The target is a phage tail assembly protein from Bilophila, possibly a single domain of it. The site is a mostly helical surface that mixes hydrophobic and polar side chains.

Target sequence: MEPIRVKLDYPYDYQGELHEEMVISRRPRVSDQLAAGRAGKDAATQEIALLANLCGVAPEALHEMDMADYGKLQKVLQTFLS

Starting minibinder, 68 residues: SSEEAEAILKFLLQQLQFVVRNPEPGSEEKIEKLMRMIRETAESSGKEELARKMFEEVRKVMEELARQ

Predicted structure:
């Protein structure tokens, strides 16, 4: 698939790196959801783990993201339903 | 397998809850599609009870949003 680039409205620093966009370069597989399920018992932790894996970042890197930008990532997950 | 079916159902539930909480034009069609996908996955894997619990959870969210 063509990579999906999500420009952040609120860029942020994490461990000395400025994040201005998130790139999702592949569709999630069942194995990705299984791995996300092992990250924690609550749905929010699992979703963050899934998105972080698809973006190629640590889950902790998403903790600093603005909620509006996180919503953009959630919308990308919707596009994988088809 | 049972784990794989459950993983698929959890992903579909996450999407359904997001659409319900963030309605846009066309959301009704997406909700219907997601509910159908959950039912079909559950029926093919023997997880109908899990699907019923998932739909009850979504119904409660919809009722809460309707009271706002």
């Amino acid at each position: 698939m063509e990579p999906i680039r999500v420009k952040l409205d609120y860029p942020y620093d994490y461990q000395g790196e400025l994040h201005e966009e998130m790139v999702i370069s592949r569709r999630p597989r069942v194995s990705d959801q299984l791995a996300a399920g092992r990250a924690g018992k609550d749905a929010a932790t699992q979703e963050i783990a899934l998105l972080a894996n698809l973006c190629g970042v640590a889950p902790e890197a998403l903790h600093e993201m603005d909620m509006a930008d996180y919503g953009k990532l959630q919308k990308v997950l919707q596009t994988f339903l088809s | 397998s049972s784990e794989e079916a459950e993983a698929i159902l959890k992903f579909l539930l996450q999407q359904l809850q997001f659409v319900v909480r963030n309605p846009e034009p066309g959301s009704e069609e997406k909700i219907e599609k997601l509910m159908r996908m959950i039912r079909e996955t559950a029926e093919s894997s023997g997880k109908e009870e899990l699907a019923r619990k998932m739909f009850e959870e979504v119904r409660k969210v919809m009722e809460e949003l309707a009271r706002q």

The binder's first helix lies across the site, with Glu3, Glu4, Ala7 and Ile8 near the target's Val30, Gln33 and Leu34. Binder Phe11 meets target Gln33 and Leu50, while binder Gln15 and Phe18 reach the target stretch from Gln74 to Leu81. All structures and outcomes here are computed, and none has been checked by experiment. Every edit is made to the binder, and each variant is compared with the parent, the best design up to that point.

How does Gln17Leu + Lys30Gln compare with the starting design?

Result: The pair is predicted to be strongly deleterious, and no reliable binding pose emerges. Gln17, in the first helix, has no lasting target contact, and Lys30, in the second, only grazes target Gln78. Such sparse contacts do not explain the loss.

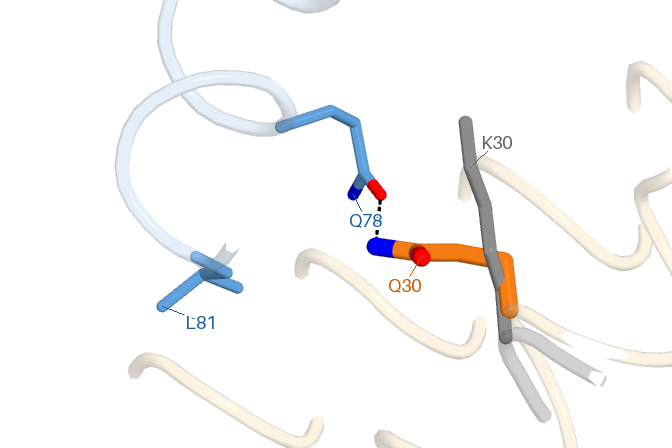
Lys30Gln is shown near target Gln78 and Leu81, with the old side chain gray, the new one orange and target residues blue. These views use one predicted model apiece and draw its polar contacts as dashes; a bond that most other predictions lack is treated as absent in the text.

What follows from Ala7Thr + Lys10Tyr + Leu34Lys?

Result: This variant is far inferior by the score and cannot be placed with confidence. In the parent, Ala7 sits against target Gln33 and Leu34, Lys10 brushes target Gln33 and Gln46, and the binder's Leu34 rests on target Leu81. Crowding at position 7 or a charge beside that leucine could be responsible.

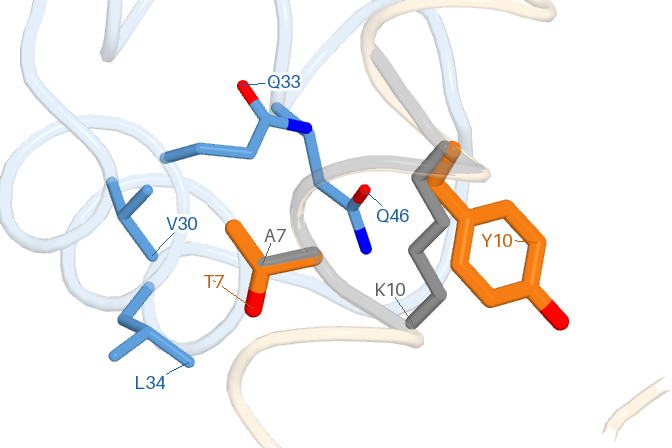
Ala7Thr + Lys10Tyr, laid onto the parent's pose, is shown with target Val30, Gln33, Leu34 and Gln46.

What does Gln14Met + Phe18Ile do in the first helix?

Result: The variant is predicted to bind much more tightly and becomes the parent. Gln14 only skims the target, whereas Met14 settles against target Glu47 and Leu50. Ile18 keeps the phenylalanine's contacts with target Gln74 and Gln78 but trades Lys75 for Glu47. Binder Phe11 also gains target Pro28, and binder Gln15 hydrogen-bonds to the backbone of target Leu77. Methionine may cover the leucine better than a polar amide does, and the smaller isoleucine may let the helix seat more closely, though the two effects cannot be separated.

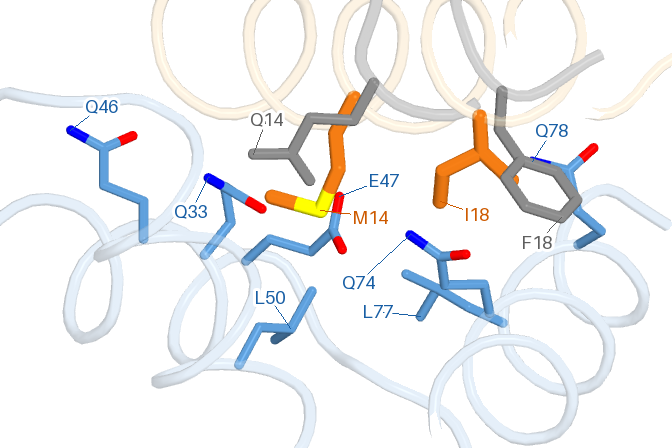
Gln14Met + Phe18Ile is shown with target residues including Glu47, Leu50, Gln74 and Gln78.

How does Ile8Thr + Lys10Arg + Ile18Met fare?

Result: It is predicted to be very harmful. Arg10 now lies against target Gln33 and Met18 adds target Leu77, but Thr8 largely gives up the isoleucine's contact with target Val30. Lost hydrophobic cover or a more flexible side chain at position 18 may outweigh the additions.

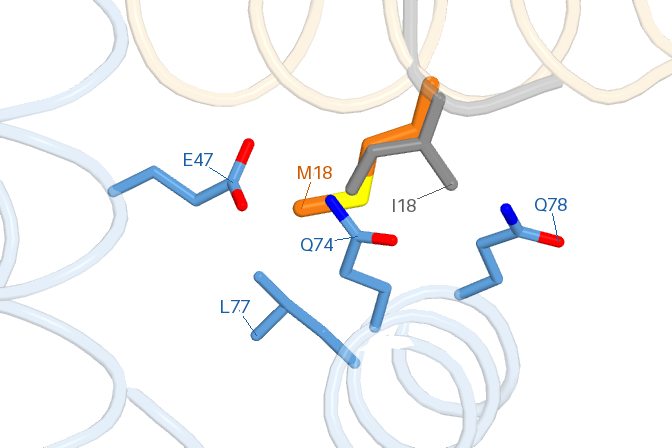
Ile18Met is shown with target Glu47, Gln74, Leu77 and Gln78.

What is the effect of Glu4Phe + Lys10Gln + Phe11Val?

Result: The set is predicted to be severely deleterious, leaving no dependable pose. In the parent, Glu4 touches target Val30, Lys10 is marginal, and Phe11 spans target Pro28, Gln33, Leu50 and Leu77. Valine is probably too short to fill the ring's space, although the other edits may contribute.

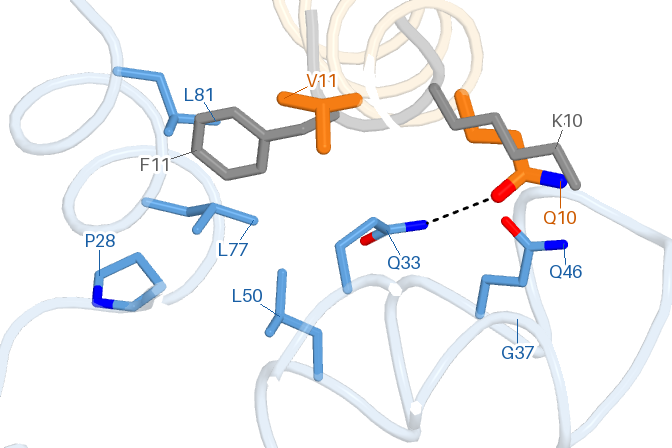
Lys10Gln + Phe11Val is shown with target residues including Pro28, Gln33, Gln46 and Leu50.

What happens with Gln15Val alone?

Result: The edit is predicted to be beneficial and is carried forward. Gln15 hydrogen-bonds to target Gln78 and the backbone of Leu77. Valine gives up those bonds but stays against target Gln78 and Leu81. Meanwhile binder Val19 and Lys30 engage target Gln78, the latter through a hydrogen bond, and Phe11 loses target Leu77. A compact nonpolar side chain seems to suit this spot, perhaps because burying an amide costs more than its bonds repay.

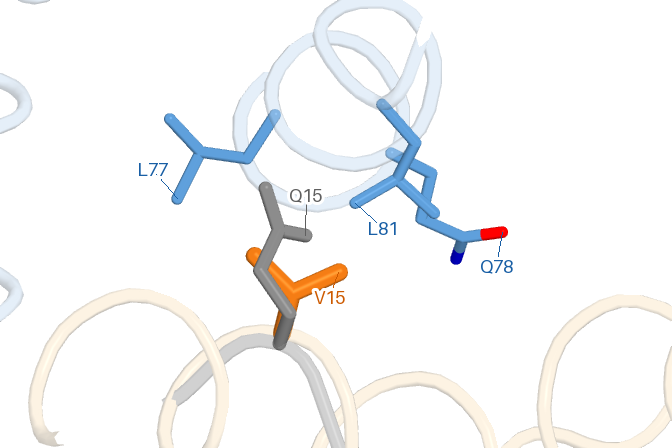
Gln15Val is shown with target Leu77, Gln78 and Leu81.

Where does Ile31Val, in the second helix, leave the design?

Result: It is predicted to be neutral, so the parent stays. Neither side chain keeps a contact with the target, and the binder appears to tolerate one less carbon here.

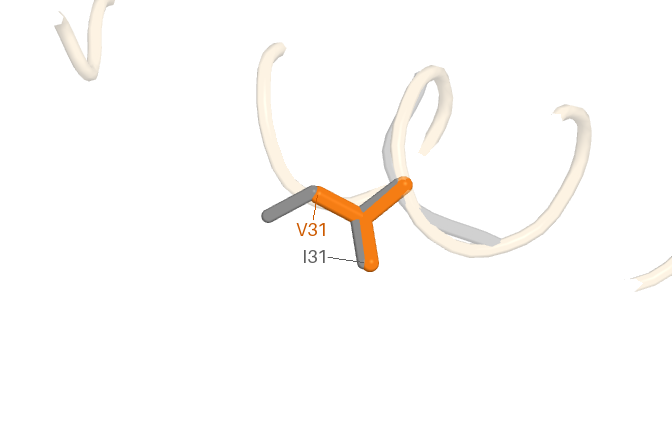
Ile31Val is shown with no target residue close enough to be drawn.

What about Leu34Phe, further along that helix?

Result: This variant is predicted to bind more weakly. The ring touches target Leu81 just as the leucine does. Binder Phe11 and Leu12 also reach that residue, and Ile18 gains target Leu77, so the contacts do not account for the decline. The ring may simply be an awkward fit for the space.

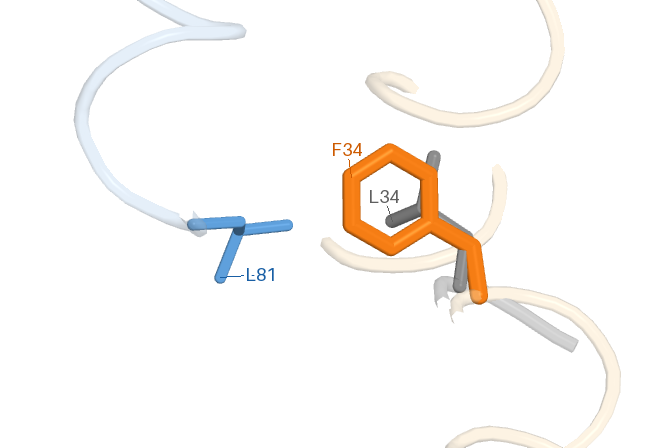
Leu34Phe is shown beside target Leu81.

How does the design respond to Ile18Trp + Val19Ala + Leu34Ile?

Result: The variant is inferior by the score. Trp18 extends beyond target Gln74 to Lys75 and Gln78, much like the original phenylalanine, while Ala19 nearly loses the valine's contact with target Gln78. Ile34 stays on target Leu81, and binder Phe11 and Val15 gain target Leu77. Excess bulk at position 18 or thinner packing at 19 could explain the drop.

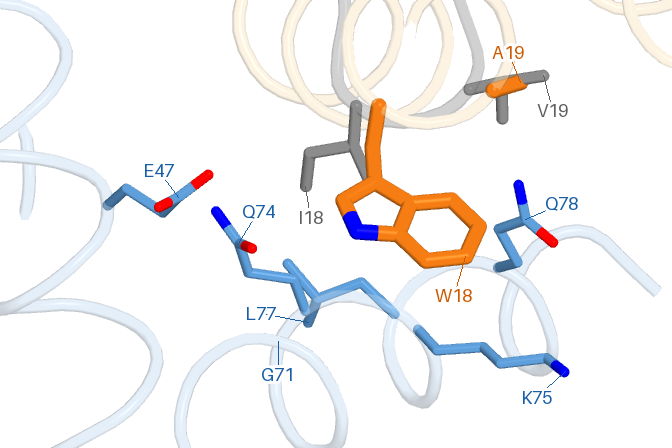
Ile18Trp + Val19Ala is shown with target residues including Gln74, Lys75 and Gln78.

What comes of Ala7Leu + Phe11His + Ile18Asn?

Result: The combination is predicted to be highly harmful, and the model finds no convincing pose. It enlarges the alanine facing target Gln33 and Leu34 and puts polar groups where Phe11 meets target Leu50 and Ile18 meets target Gln74. Any of these could disturb the helix's fit.

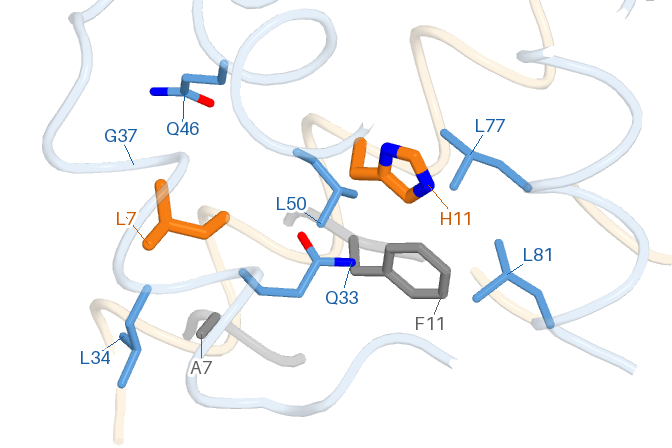
Ala7Leu + Phe11His is shown with target residues including Gln33, Leu34 and Leu50.

How does Glu24Gly + Leu34Val measure up?

Result: The pair is predicted to be harmless but brings no gain, and it is not kept. Glycine removes the salt bridge from the binder's loop to target Lys75, while Val34 still reaches target Leu81. Unless the edits offset each other, the bridge is dispensable and a smaller aliphatic residue suffices at position 34.

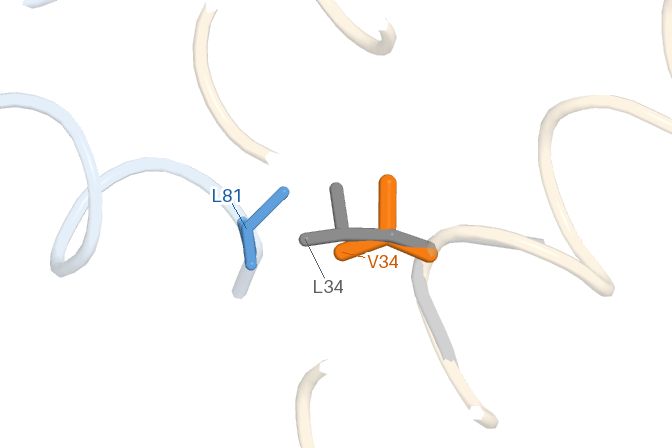
Leu34Val is shown beside target Leu81.

What does Lys10Asn + Lys30Leu + Leu34Ile bring?

Result: This variant is superior by the score and becomes the parent. Asn10 rests against target Gln33, which the lysine only brushes. Leu30 gives up the hydrogen bond to target Gln78 and lightly touches that residue and Leu81. Ile34 keeps target Leu81, and Val15 gains target Leu77. More nonpolar surroundings for these target leucines may help, but no single edit can be credited, and Ile34 also appears in an earlier, inferior variant.

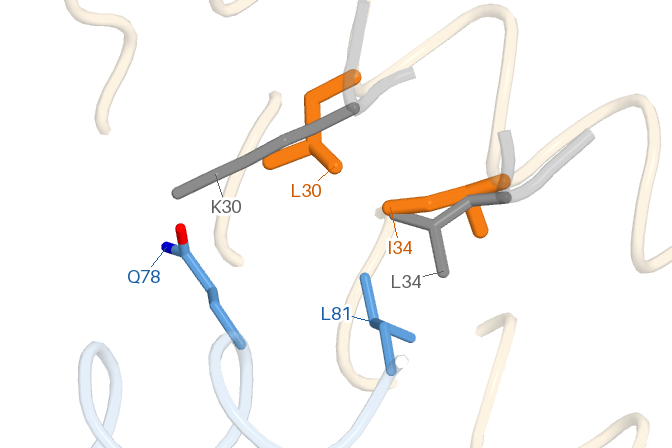
Lys30Leu + Leu34Ile is shown with target Gln78 and Leu81.

What is the outcome of Glu3Asp + Phe11Arg + Leu30Ser?

Result: It is predicted to be deleterious by a wide margin, with no trustworthy pose. The edits shorten the residue touching target Leu34, remove a leucine near target Leu81, and place a charge where Phe11 meets target Pro28 and Leu50. Burying that charge is a likely cause, though it is not tested alone.

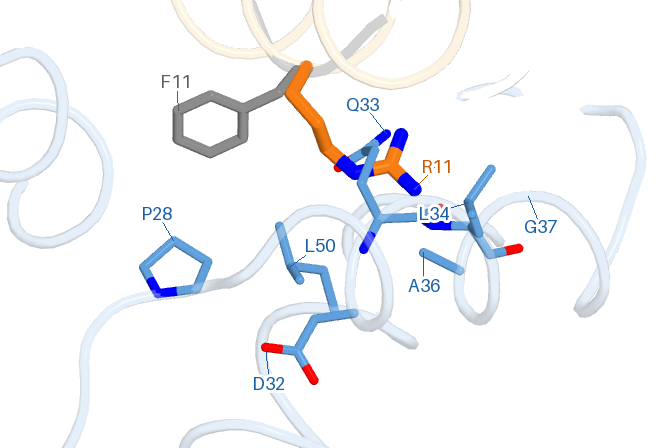
Phe11Arg, laid onto the parent's pose, is shown with target residues including Pro28, Gln33 and Leu50.

How does the loop edit Asn22His perform?

Result: It is predicted to be neutral and is not adopted. Both side chains only graze target Gln74. Binder Phe11 and Leu12 gain target Leu81, and Ile18 swaps target Glu47 for Gln78, with little net effect. This position seems peripheral.

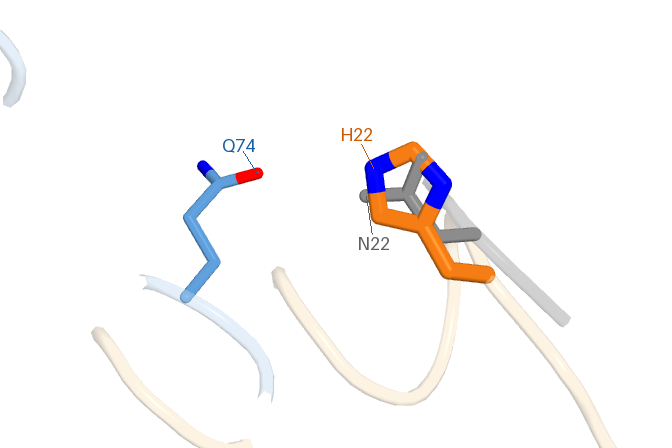
Asn22His is shown near target Gln74.

What does the model make of Glu4Tyr + Phe11Thr + Val15Ile?

Result: The variant is predicted to bind far more weakly. Tyr4 keeps target Val30 and adds Leu34, while Ile15 retains the valine's partners. Thr11 hydrogen-bonds to target Gln33 but lacks the ring's packing against Pro28 and Leu50. That polar bond is probably a poor substitute, although extra bulk at position 15 may also hurt.

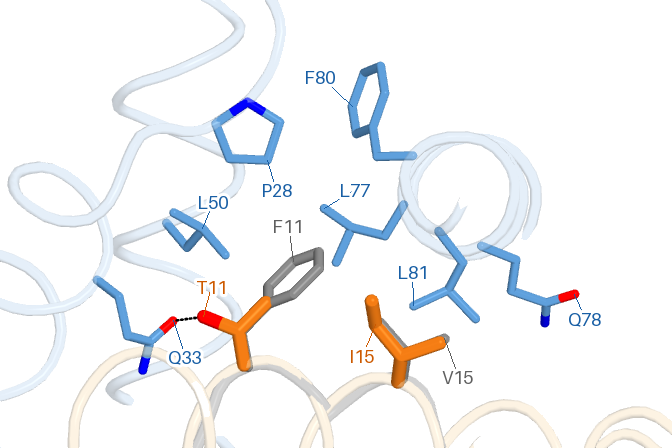
Phe11Thr + Val15Ile is shown with target residues including Pro28, Gln33, Leu50, Leu77 and Leu81.

How does Val15Met compare with the parent?

Result: On its own, it is predicted to be very harmful. Met15 keeps target Leu77 and Leu81 but loses Gln78, and binder Ile18 leaves target Glu47. Binder Leu30 now packs against target Leu81 and binder Lys33 hydrogen-bonds to its backbone, without making up the difference. A long side chain may shift the helix, which would also fit valine's advantage over glutamine.

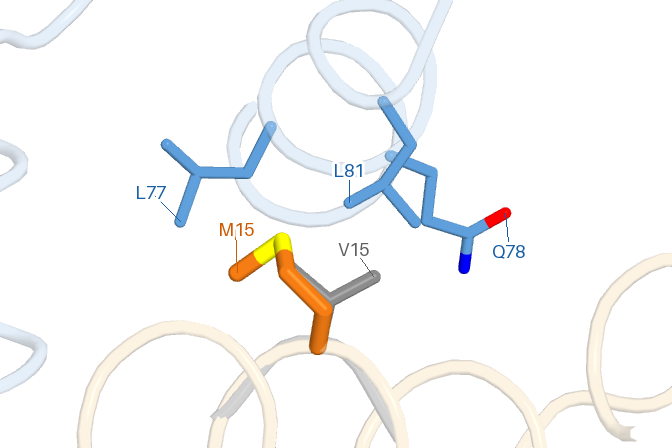
Val15Met is shown with target Leu77, Gln78 and Leu81.

The best design overall carries Lys10Asn + Gln14Met + Gln15Val + Phe18Ile + Lys30Leu + Leu34Ile. It is predicted to bind much more tightly than the starting design, with a confidently modelled interface.

Final sequence: SSEEAEAILNFLLMVLQIVVRNPEPGSEELIEKIMRMIRETAESSGKEELARKMFEEVRKVMEELARQ

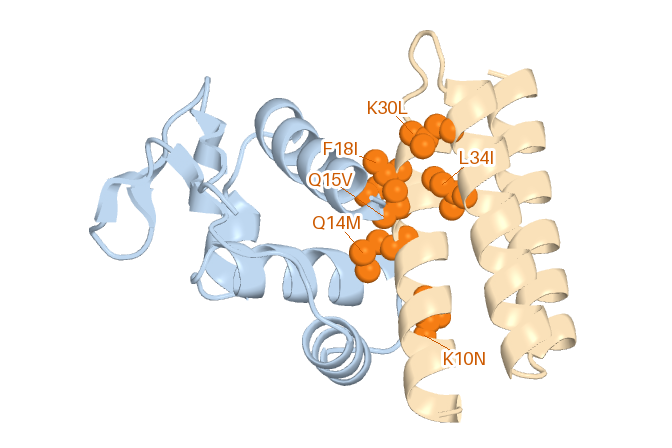
The final complex is shown with the target pale blue, the binder pale orange and side chains that differ from the start as orange spheres.

For this target, the predictions favor a helix with a closely fitted nonpolar face. Binder Phe11 lies against target Pro28, Gln33 and Leu50, and every variant replacing it fares much worse, though always with other edits present. Position 15 gives the most direct evidence, favoring compact valine over longer glutamine or methionine against target Leu77, Gln78 and Leu81. Met14, over target Gln46, Glu47 and Leu50, and Ile18, by target Glu47 and Gln74, are favored as a pair.

Around this core, the best design keeps small Ala7 against target Gln33 and Leu34, along with Ile8 and Val19. It adds Asn10 and Leu30, whose individual value is uncertain. Binder position 34 accepts leucine, isoleucine or valine against target Leu81, while the tested edits at positions 22, 24 and 31 appear to matter little.

The predictions argue against small, polar or charged replacements at position 11, long side chains at 15, phenylalanine at 34 and, less certainly, extra bulk at 7 or 18. Here, side chains of suitable size and shape appear to count for more than added contacts or hydrogen bonds.